User: The target is a DUF465 domain-containing protein from Acidobacteriota: MPESANGPDSGFRPLDKHAMDMSTADPVRDELLRTSQQFRDLVNQHAEHEKRLSELQHLSFPSDEEQNEETVLKRQKLAIKDEIYAMMHHAQAGH

The starting nanobody, numbered sequentially along its chain, is: QVQLVESGGGSVQAGGSLRLSCAASGYTSSIFAMAWFRQAPGKGDERVAVIYRLSGITNYADSVKGRFTISQDNAKNTVYLQMNSLKPEDTALYYCASLPPRGGPLVIANWGQGTQVTVSS

Backbone model:
């Protein structure tokens, strides 16, 4: 079995359609966490949205209000993730 | 509608400690995060600390890291700021604020009236 599905020279991973693996070190992300209050806020808000969504998704018989909250929070979490990505790409492009 | 009431301010010598409280009432289920801000004479507002209600994640201004600790008691809908190793530059009106789930890092839903902290040298 190969240790990696991706050759070191390609610059392209065979699993790119899986979305990025957030468990690996990313020097751009680490720099933004150190230097940007805005970036830390976005990352922390994303984590808080995950916590509330987990609560809502474990309900057996959610109310109409709880179902609407889940829908709104899912959209907000996606927007936050897009903002995080945009900041990372901007920082990467500037250097 | 959320109402916020701060307490625990006062005067203290440099190197001393104070603990501030912020009691929330009303529609508290809408609170995603609570923050402490301060306003020194002739200066703008500084966000000192934030705590996220469910995750418990905290973040601090560089000027207070290692000296201040934000905490919460969700059963009482109360947030605390433990301030240690106080310096004269910590003198300010301290107030708490509730933050909504979205609207960026600067959007504030509700503010308290504040409690004065004075640190003498």
């Amino acid at each position: 079995m190969p240790e990696s599905a991706n050759g070191p020279d390609s610059g392209f991973r065979p699993l790119d359609k899986h979305a990025m693996d957030m468990s690996t070190a990313d020097p751009v992300r680490d720099e933004l966490l150190r230097t940007s209050q805005q970036f830390r806020d976005l990352v922390n808000q994303h984590a808080e949205h995950e916590k509330r969504l987990s609560e809502l998704q474990h309900l057996s018989f959610p109310s109409d209000e709880e179902q609407n909250e889940e829908t709104v929070l899912k959209r907000q979490k996606l927007a936050i993730k897009d903002e995080i990505y945009a900041m990372m790409h901007h920082a990467q492009a500037g250097h | 509608q959320v109402q916020l009431v701060e307490s625990g301010g006062g005067s203290v010598q440099a190197g001393g400690s104070l603990r501030l409280s912020c009691a929330a009432s009303g529609y508290t289920s809408s609170i995603f995060a609570m923050a402490w801000f301060r306003q020194a004479p002739g200066k703008g507002d500084e966000r000192v600390a934030v705590i996220y209600r469910l995750s418990g994640i905290t973040n601090y201004a560089d000027s207070v890291k290692g000296r201040f600790t934000i905490s919460q008691d969700n059963a009482k809908n109360t947030v605390y700021l433990q301030m240690n190793s106080l310096k004269p530059e910590d003198t300010a009106l301290y107030y708490c604020a509730s933050l909504p789930p979205r609207g960026g890092p600067l959007v504030i839903a509700n503010w308290g009236q504040g409690t004065q902290v004075t640190v003498s040298s």

Reply: Every structure here, like every gain or loss in binding, is computed rather than measured.

User: The first step is Y52K+P105L. The binder's Y52, in CDR2, rests against target N44, Q45 and E48, and its P105, in CDR3, against target D41. Does predicted binding go down?

Reply: Yes, sharply, and no reliable bound pose emerges. Losing either ring could remove support, but the two effects cannot be separated.

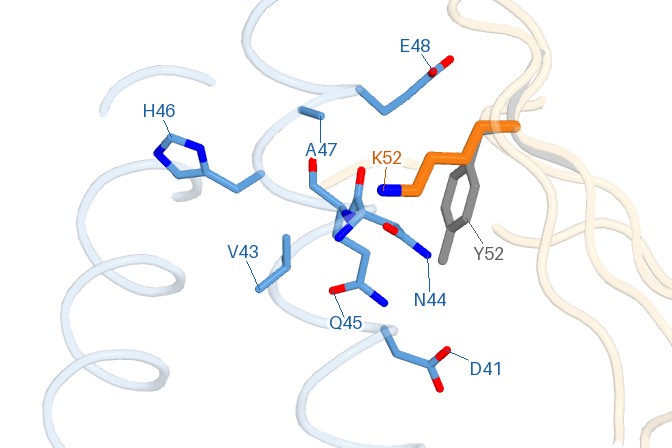
Y52K overlaid on the earlier pose, with the old side chain gray, the new one orange, and target residues including N44, Q45 and E48 blue. Each close-up shows one of several predicted models, with close polar atoms joined by dashes; the discussion ignores those that don't recur across predictions.

User: In CDR2, S55 hydrogen-bonds to target E48 through both backbone and side chain. True or false: S55N weakens predicted binding.

Reply: True, greatly. The nanobody has no convincing placement, perhaps because asparagine cannot reproduce the close fit of serine's small hydroxyl against the carboxylate.

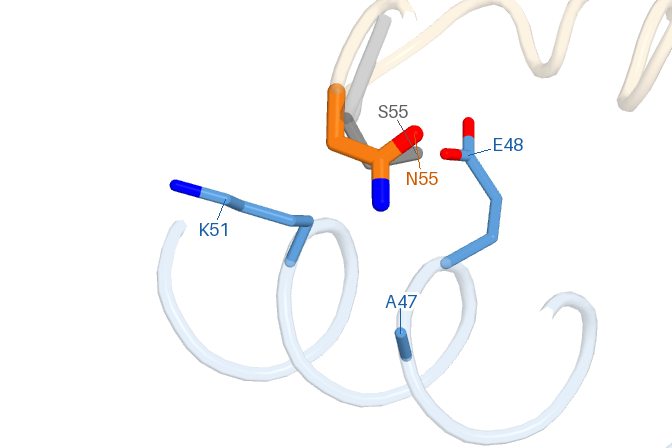
S55N overlaid on the earlier pose, beside target A47, E48 and K51.

User: F32, in CDR1, touches target E48 and H49. L54, in CDR2, lies against target E48, K51, R52 and E55, with a backbone hydrogen bond to E48. What's the binding verdict on F32Q+L54K?

Reply: Unfavorable: much weaker predicted binding, without a dependable pose. The target's K51 and R52 may repel lysine, and glutamine gives up aromatic packing, so either could be responsible.

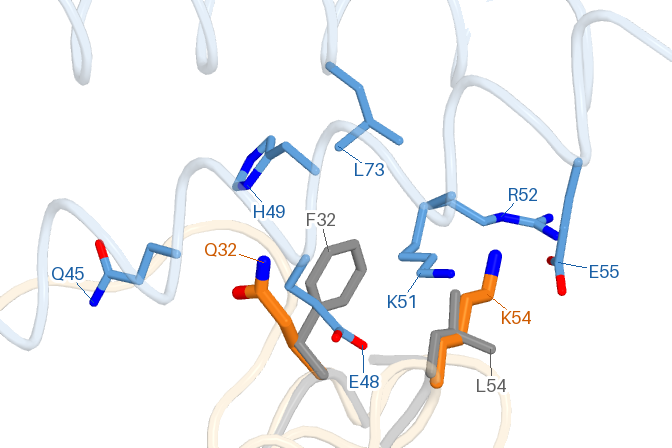
F32Q+L54K overlaid on the earlier pose, near target E48, H49, K51 and R52.

User: R102, in CDR3, touches target I80 and forms a salt bridge with target E83. Verdict on R102V?

Reply: Beneficial in the predictions, so it is carried forward. Valine loses the salt bridge but nestles against target Q76 and I80. A compact hydrophobic group probably suits this helical patch better than a long, flexible, charged one.

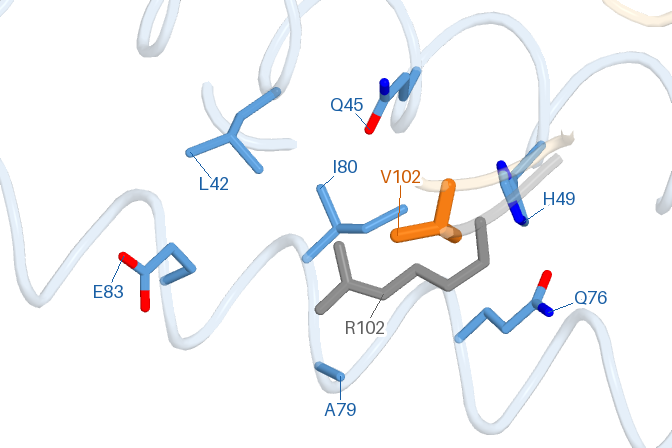
R102V beside target Q76, I80 and E83.

User: Its neighbor P101 only grazes target Q45, H49 and Q76. Does adding P101L lower predicted binding?

Reply: Yes, by a lot, and the pose becomes uncertain. Proline may hold CDR3 in shape, or leucine may be too large here.

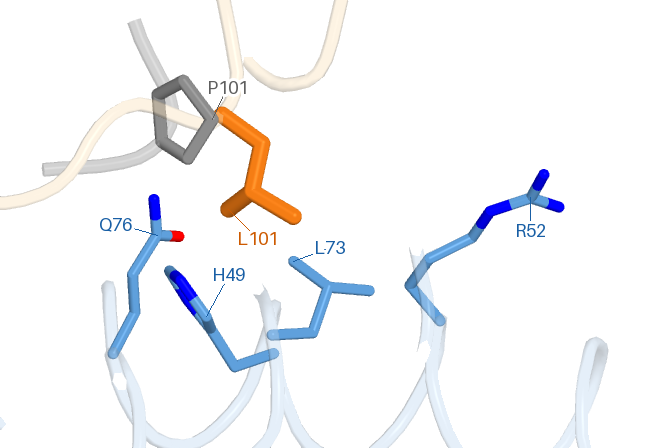
P101L near target H49, R52, L73 and Q76.

User: Y52K+G103D changes the binder's ring against target N44, Q45 and E48, and a CDR3 glycine whose backbone bonds to Q45. True or false: modelled binding falls below the best design so far.

Reply: True, far below, with no trustworthy pose. Y52K is again a suspect, though aspartate could also distort the loop at the glycine.

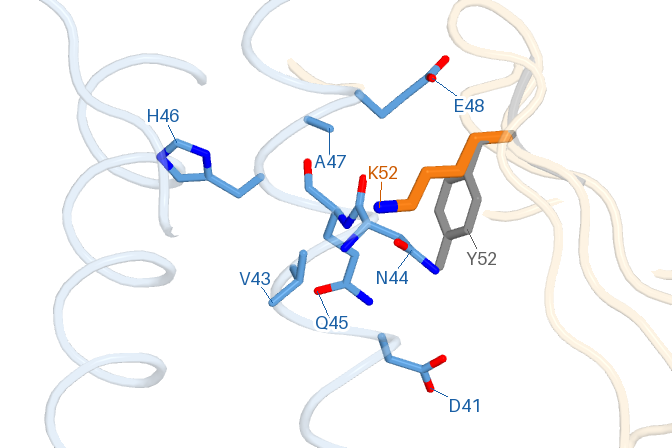
Y52K overlaid on the earlier pose, facing target N44, Q45 and E48.

User: Binder F32 now contacts target E48, H49 and L73, while binder P105 just brushes target D41. What's the binding verdict on F32V+P105T?

Reply: Unfavorable: expected binding is much weaker. Valine keeps only target E48, and threonine skims target Q45. Binder L106 gains contact with target D41, while binder N59 loses a hydrogen bond to target Q37. Valine's shorter reach plausibly contributes to the drop.

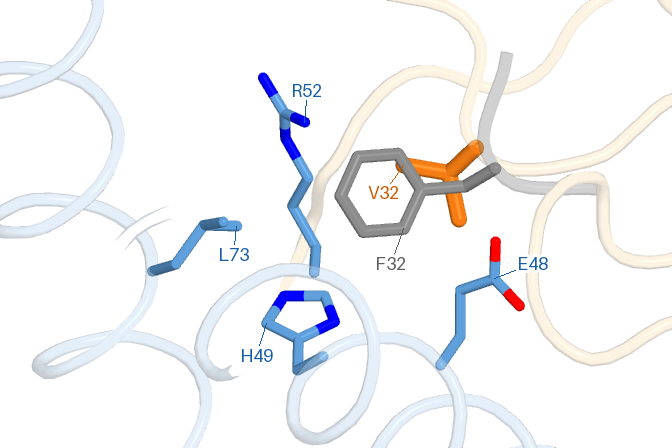
F32V with target E48, H49, R52 and L73.

User: Y52F removes only the hydroxyl from the binder's ring against target N44, Q45 and E48. Verdict?

Reply: Strongly detrimental in the predictions, although phenylalanine touches the same residues. Binder R47 gains packing with target Q37, and binder L106 with target D41 and Q45, while binder N59 loses its bond to Q37. The hydroxyl seems to matter, but the contacts do not show why.

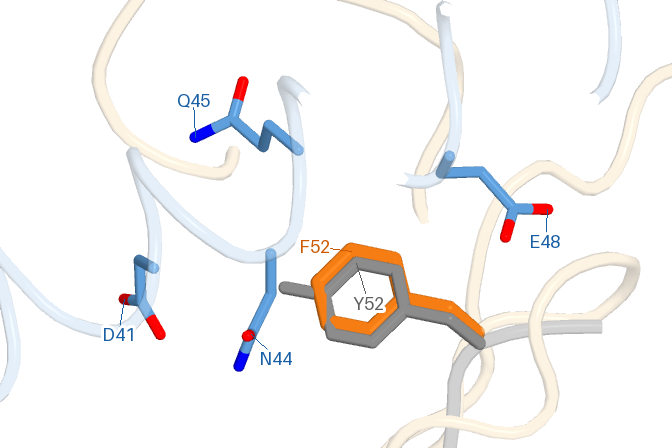
Y52F beside target N44, Q45 and E48.

User: Y52S+L54M replaces that same tyrosine and the binder leucine spanning target E48, K51, R52 and E55. Does computed binding drop?

Reply: Yes, steeply, and no clear docking arrangement remains. Serine probably leaves a gap where the ring sits, though methionine's share is unknown.

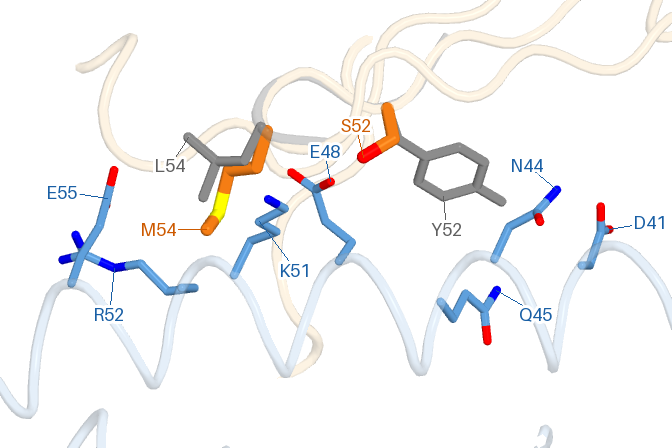
Y52S+L54M overlaid on the earlier pose, along target N44, Q45, E48 and R52.

User: The backbones of binder L54 and G103 bond to target E48 and Q45, respectively. True or false: L54P+G103E is expected to bind less well than the best design so far.

Reply: True, far less well, with no credible pose. Proline lacks a backbone NH to donate, and glutamate restricts a flexible position while adding charge, so either could disrupt those bonds.

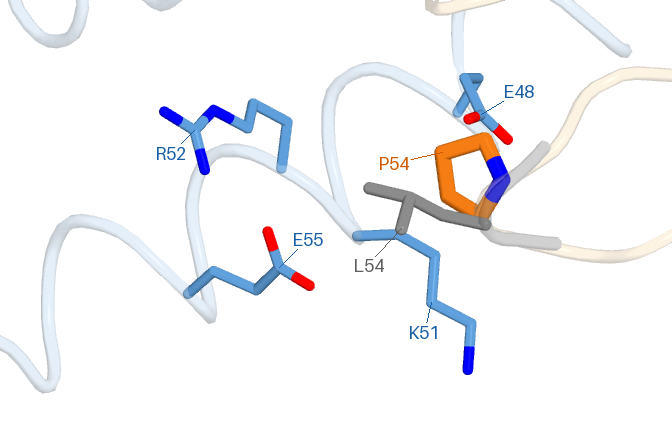
L54P overlaid on the earlier pose, near target E48, K51, R52 and E55.

User: What's the binding verdict on G103S alone, at the binder glycine bonded to target Q45?

Reply: Unfavorable: weaker predicted binding. Serine makes only glancing contact with Q45, and the backbone bond disappears. Even a small side chain may disturb this turn.

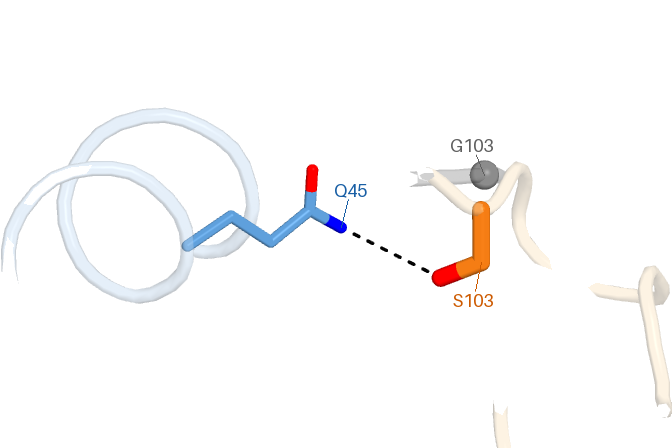
G103S beside target Q45.

User: Binder P105 hardly reaches target D41. Verdict on P105T by itself?

Reply: Detrimental, as modelled. Threonine touches target Q37 and hydrogen-bonds to D41, but binder N59 loses its bond to Q37. Proline's rigidity may be worth more than the new contacts. The drop is milder than with F32V+P105T, suggesting that F32V does harm of its own.

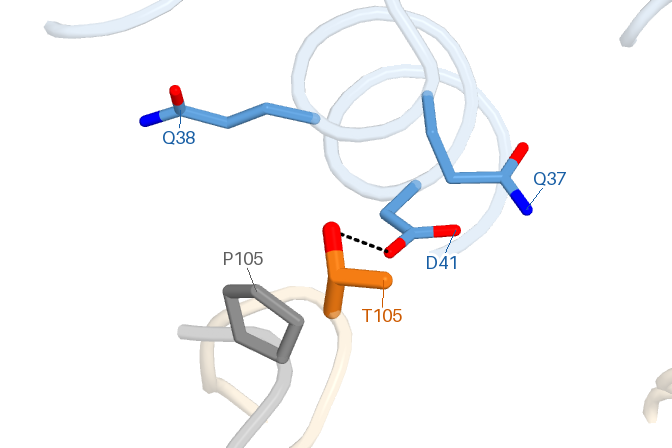
P105T with target Q37, Q38 and D41.

User: Binder F32 meets target E48, H49 and L73, and binder L54 meets target E48, K51, R52 and E55. After F32Y+L54Y, does predicted binding go down?

Reply: No, it goes up, and both replacements join R102V. Y32 lies against target E48, R52 and L73 and hydrogen-bonds to target E69. Y54 keeps the backbone bond to E48 and the packing except with E55. Binder S55 gains packing against E48, while binder N59 loses its bond to target Q37, so that bond appears dispensable.

The new bond to E69 may help, as may a broad ring against the long lysine and arginine side chains, but neither replacement is isolated.

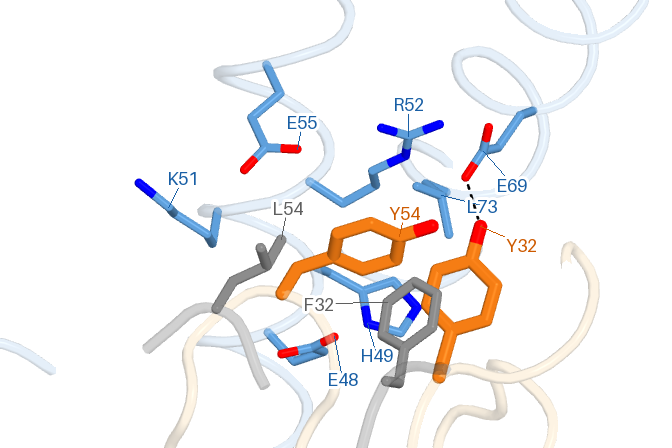
F32Y+L54Y among target E48, K51, R52, E69 and L73.

User: Y27, in CDR1, grazes target E65, and binder Y52 still covers target N44, Q45 and E48. True or false: Y27F+Y52N reduces expected binding.

Reply: True, severely, leaving no reliable pose. Losing the ring at 52 is the likelier cause, given that position's sensitivity, though Y27F may contribute.

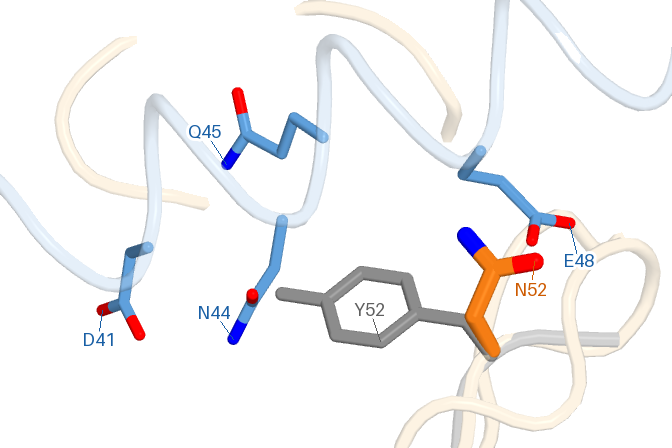
Y52N overlaid on the earlier pose, beside target N44, Q45 and E48.

User: Binder S55 bonds to target E48 and sits against it and K51, while binder P105 now has no lasting contact. What's the binding verdict on S55R+P105Y?

Reply: Unfavorable: far weaker computed binding, and an unresolved pose. Arginine could crowd serine's site and repel target K51, while tyrosine could reshape CDR3.

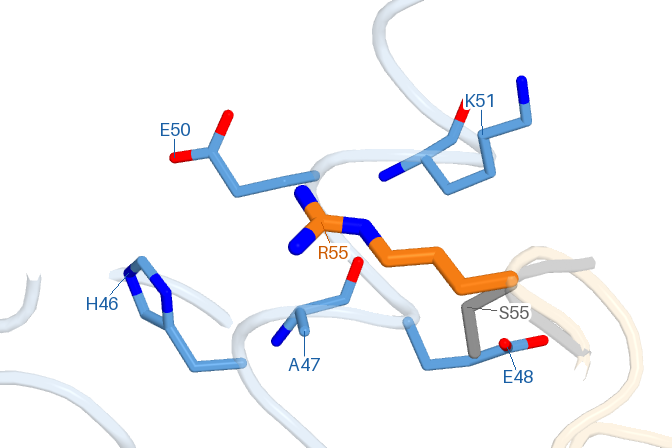
S55R overlaid on the earlier pose, near target A47, E48 and K51.

User: Binder Y27 only skims target E65, and I108, in CDR3, makes no consistent target contact. Verdict on Y27M+I108V?

Reply: Beneficial in the predictions, so both are kept. Neither new side chain holds a steady contact with the target, so the contacts do not explain the gain. An effect on loop shape is possible.

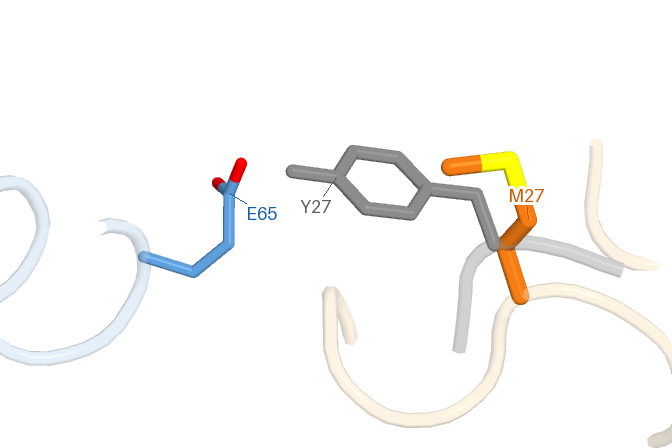
Y27M with target E65.

User: Binder Y32 touches target R52 and L73 and bonds to E69, while binder Y54 lies along target E48, K51 and R52. Does Y32I+Y54F lower predicted binding?

Reply: Yes, greatly. Phenylalanine preserves the packing and the backbone bond to E48, whereas isoleucine merely brushes target E48 and H49. That points toward position 32, although the hydroxyl at 54 could matter too.

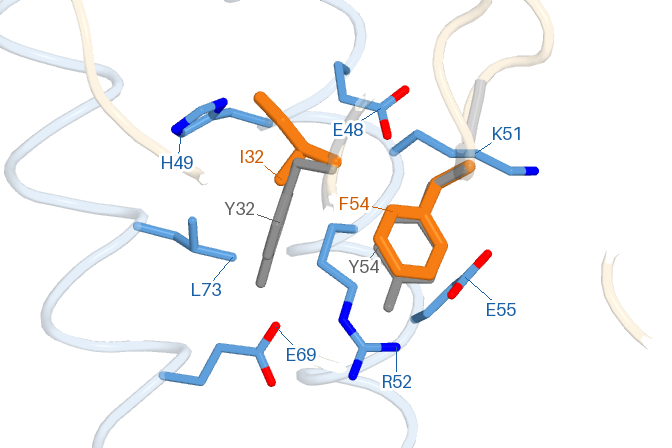
Y32I+Y54F among target E48, H49, R52, E69 and L73.

User: Which design comes out best, and what does this target want from a binder?

Reply: The best carries Y27M+F32Y+L54Y+R102V+I108V, with a confidently modelled interface and far better predicted binding than the start: QVQLVESGGGSVQAGGSLRLSCAASGMTSSIYAMAWFRQAPGKGDERVAVIYRYSGITNYADSVKGRFTISQDNAKNTVYLQMNSLKPEDTALYYCASLPPVGGPLVVANWGQGTQVTVSS

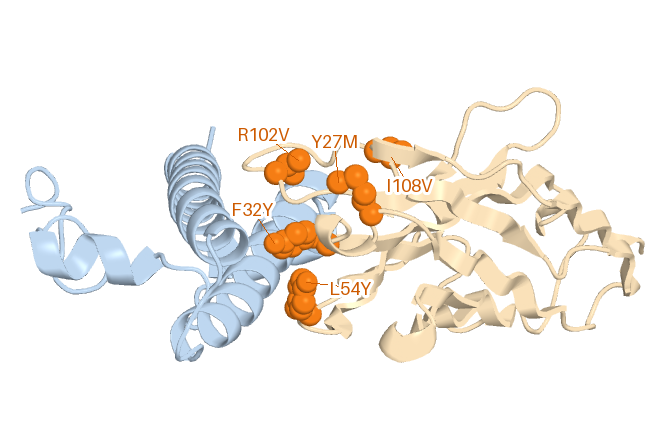
The whole final complex, target pale blue and binder pale orange, with side chains that differ from the start as orange spheres.

The predictions favor a CDR2 anchored on target E48 through the backbones of binder residues 53 to 55 and the small hydroxyl of S55. Around this anchor they favor tyrosines: binder Y52 against target N44, Q45 and E48, binder Y54 along target K51 and R52, and binder Y32 reaching target R52, L73 and E69. The positively charged framework R47 pairs with target D41, and binder I57 covers target N44.

In CDR3, they favor keeping P101, G103 and P105, probably for loop shape, and valine over arginine at 102. In the final model, this loop engages through P101 at target L73 and Q76, the G104 backbone at target Q45, and L106 at target D41 and Q45.

They argue against replacing binder Y52, even with phenylalanine, enlarging S55 or G103, or removing those prolines. Losing the aromatic ring at 32 also looks costly, although that evidence comes only from paired replacements.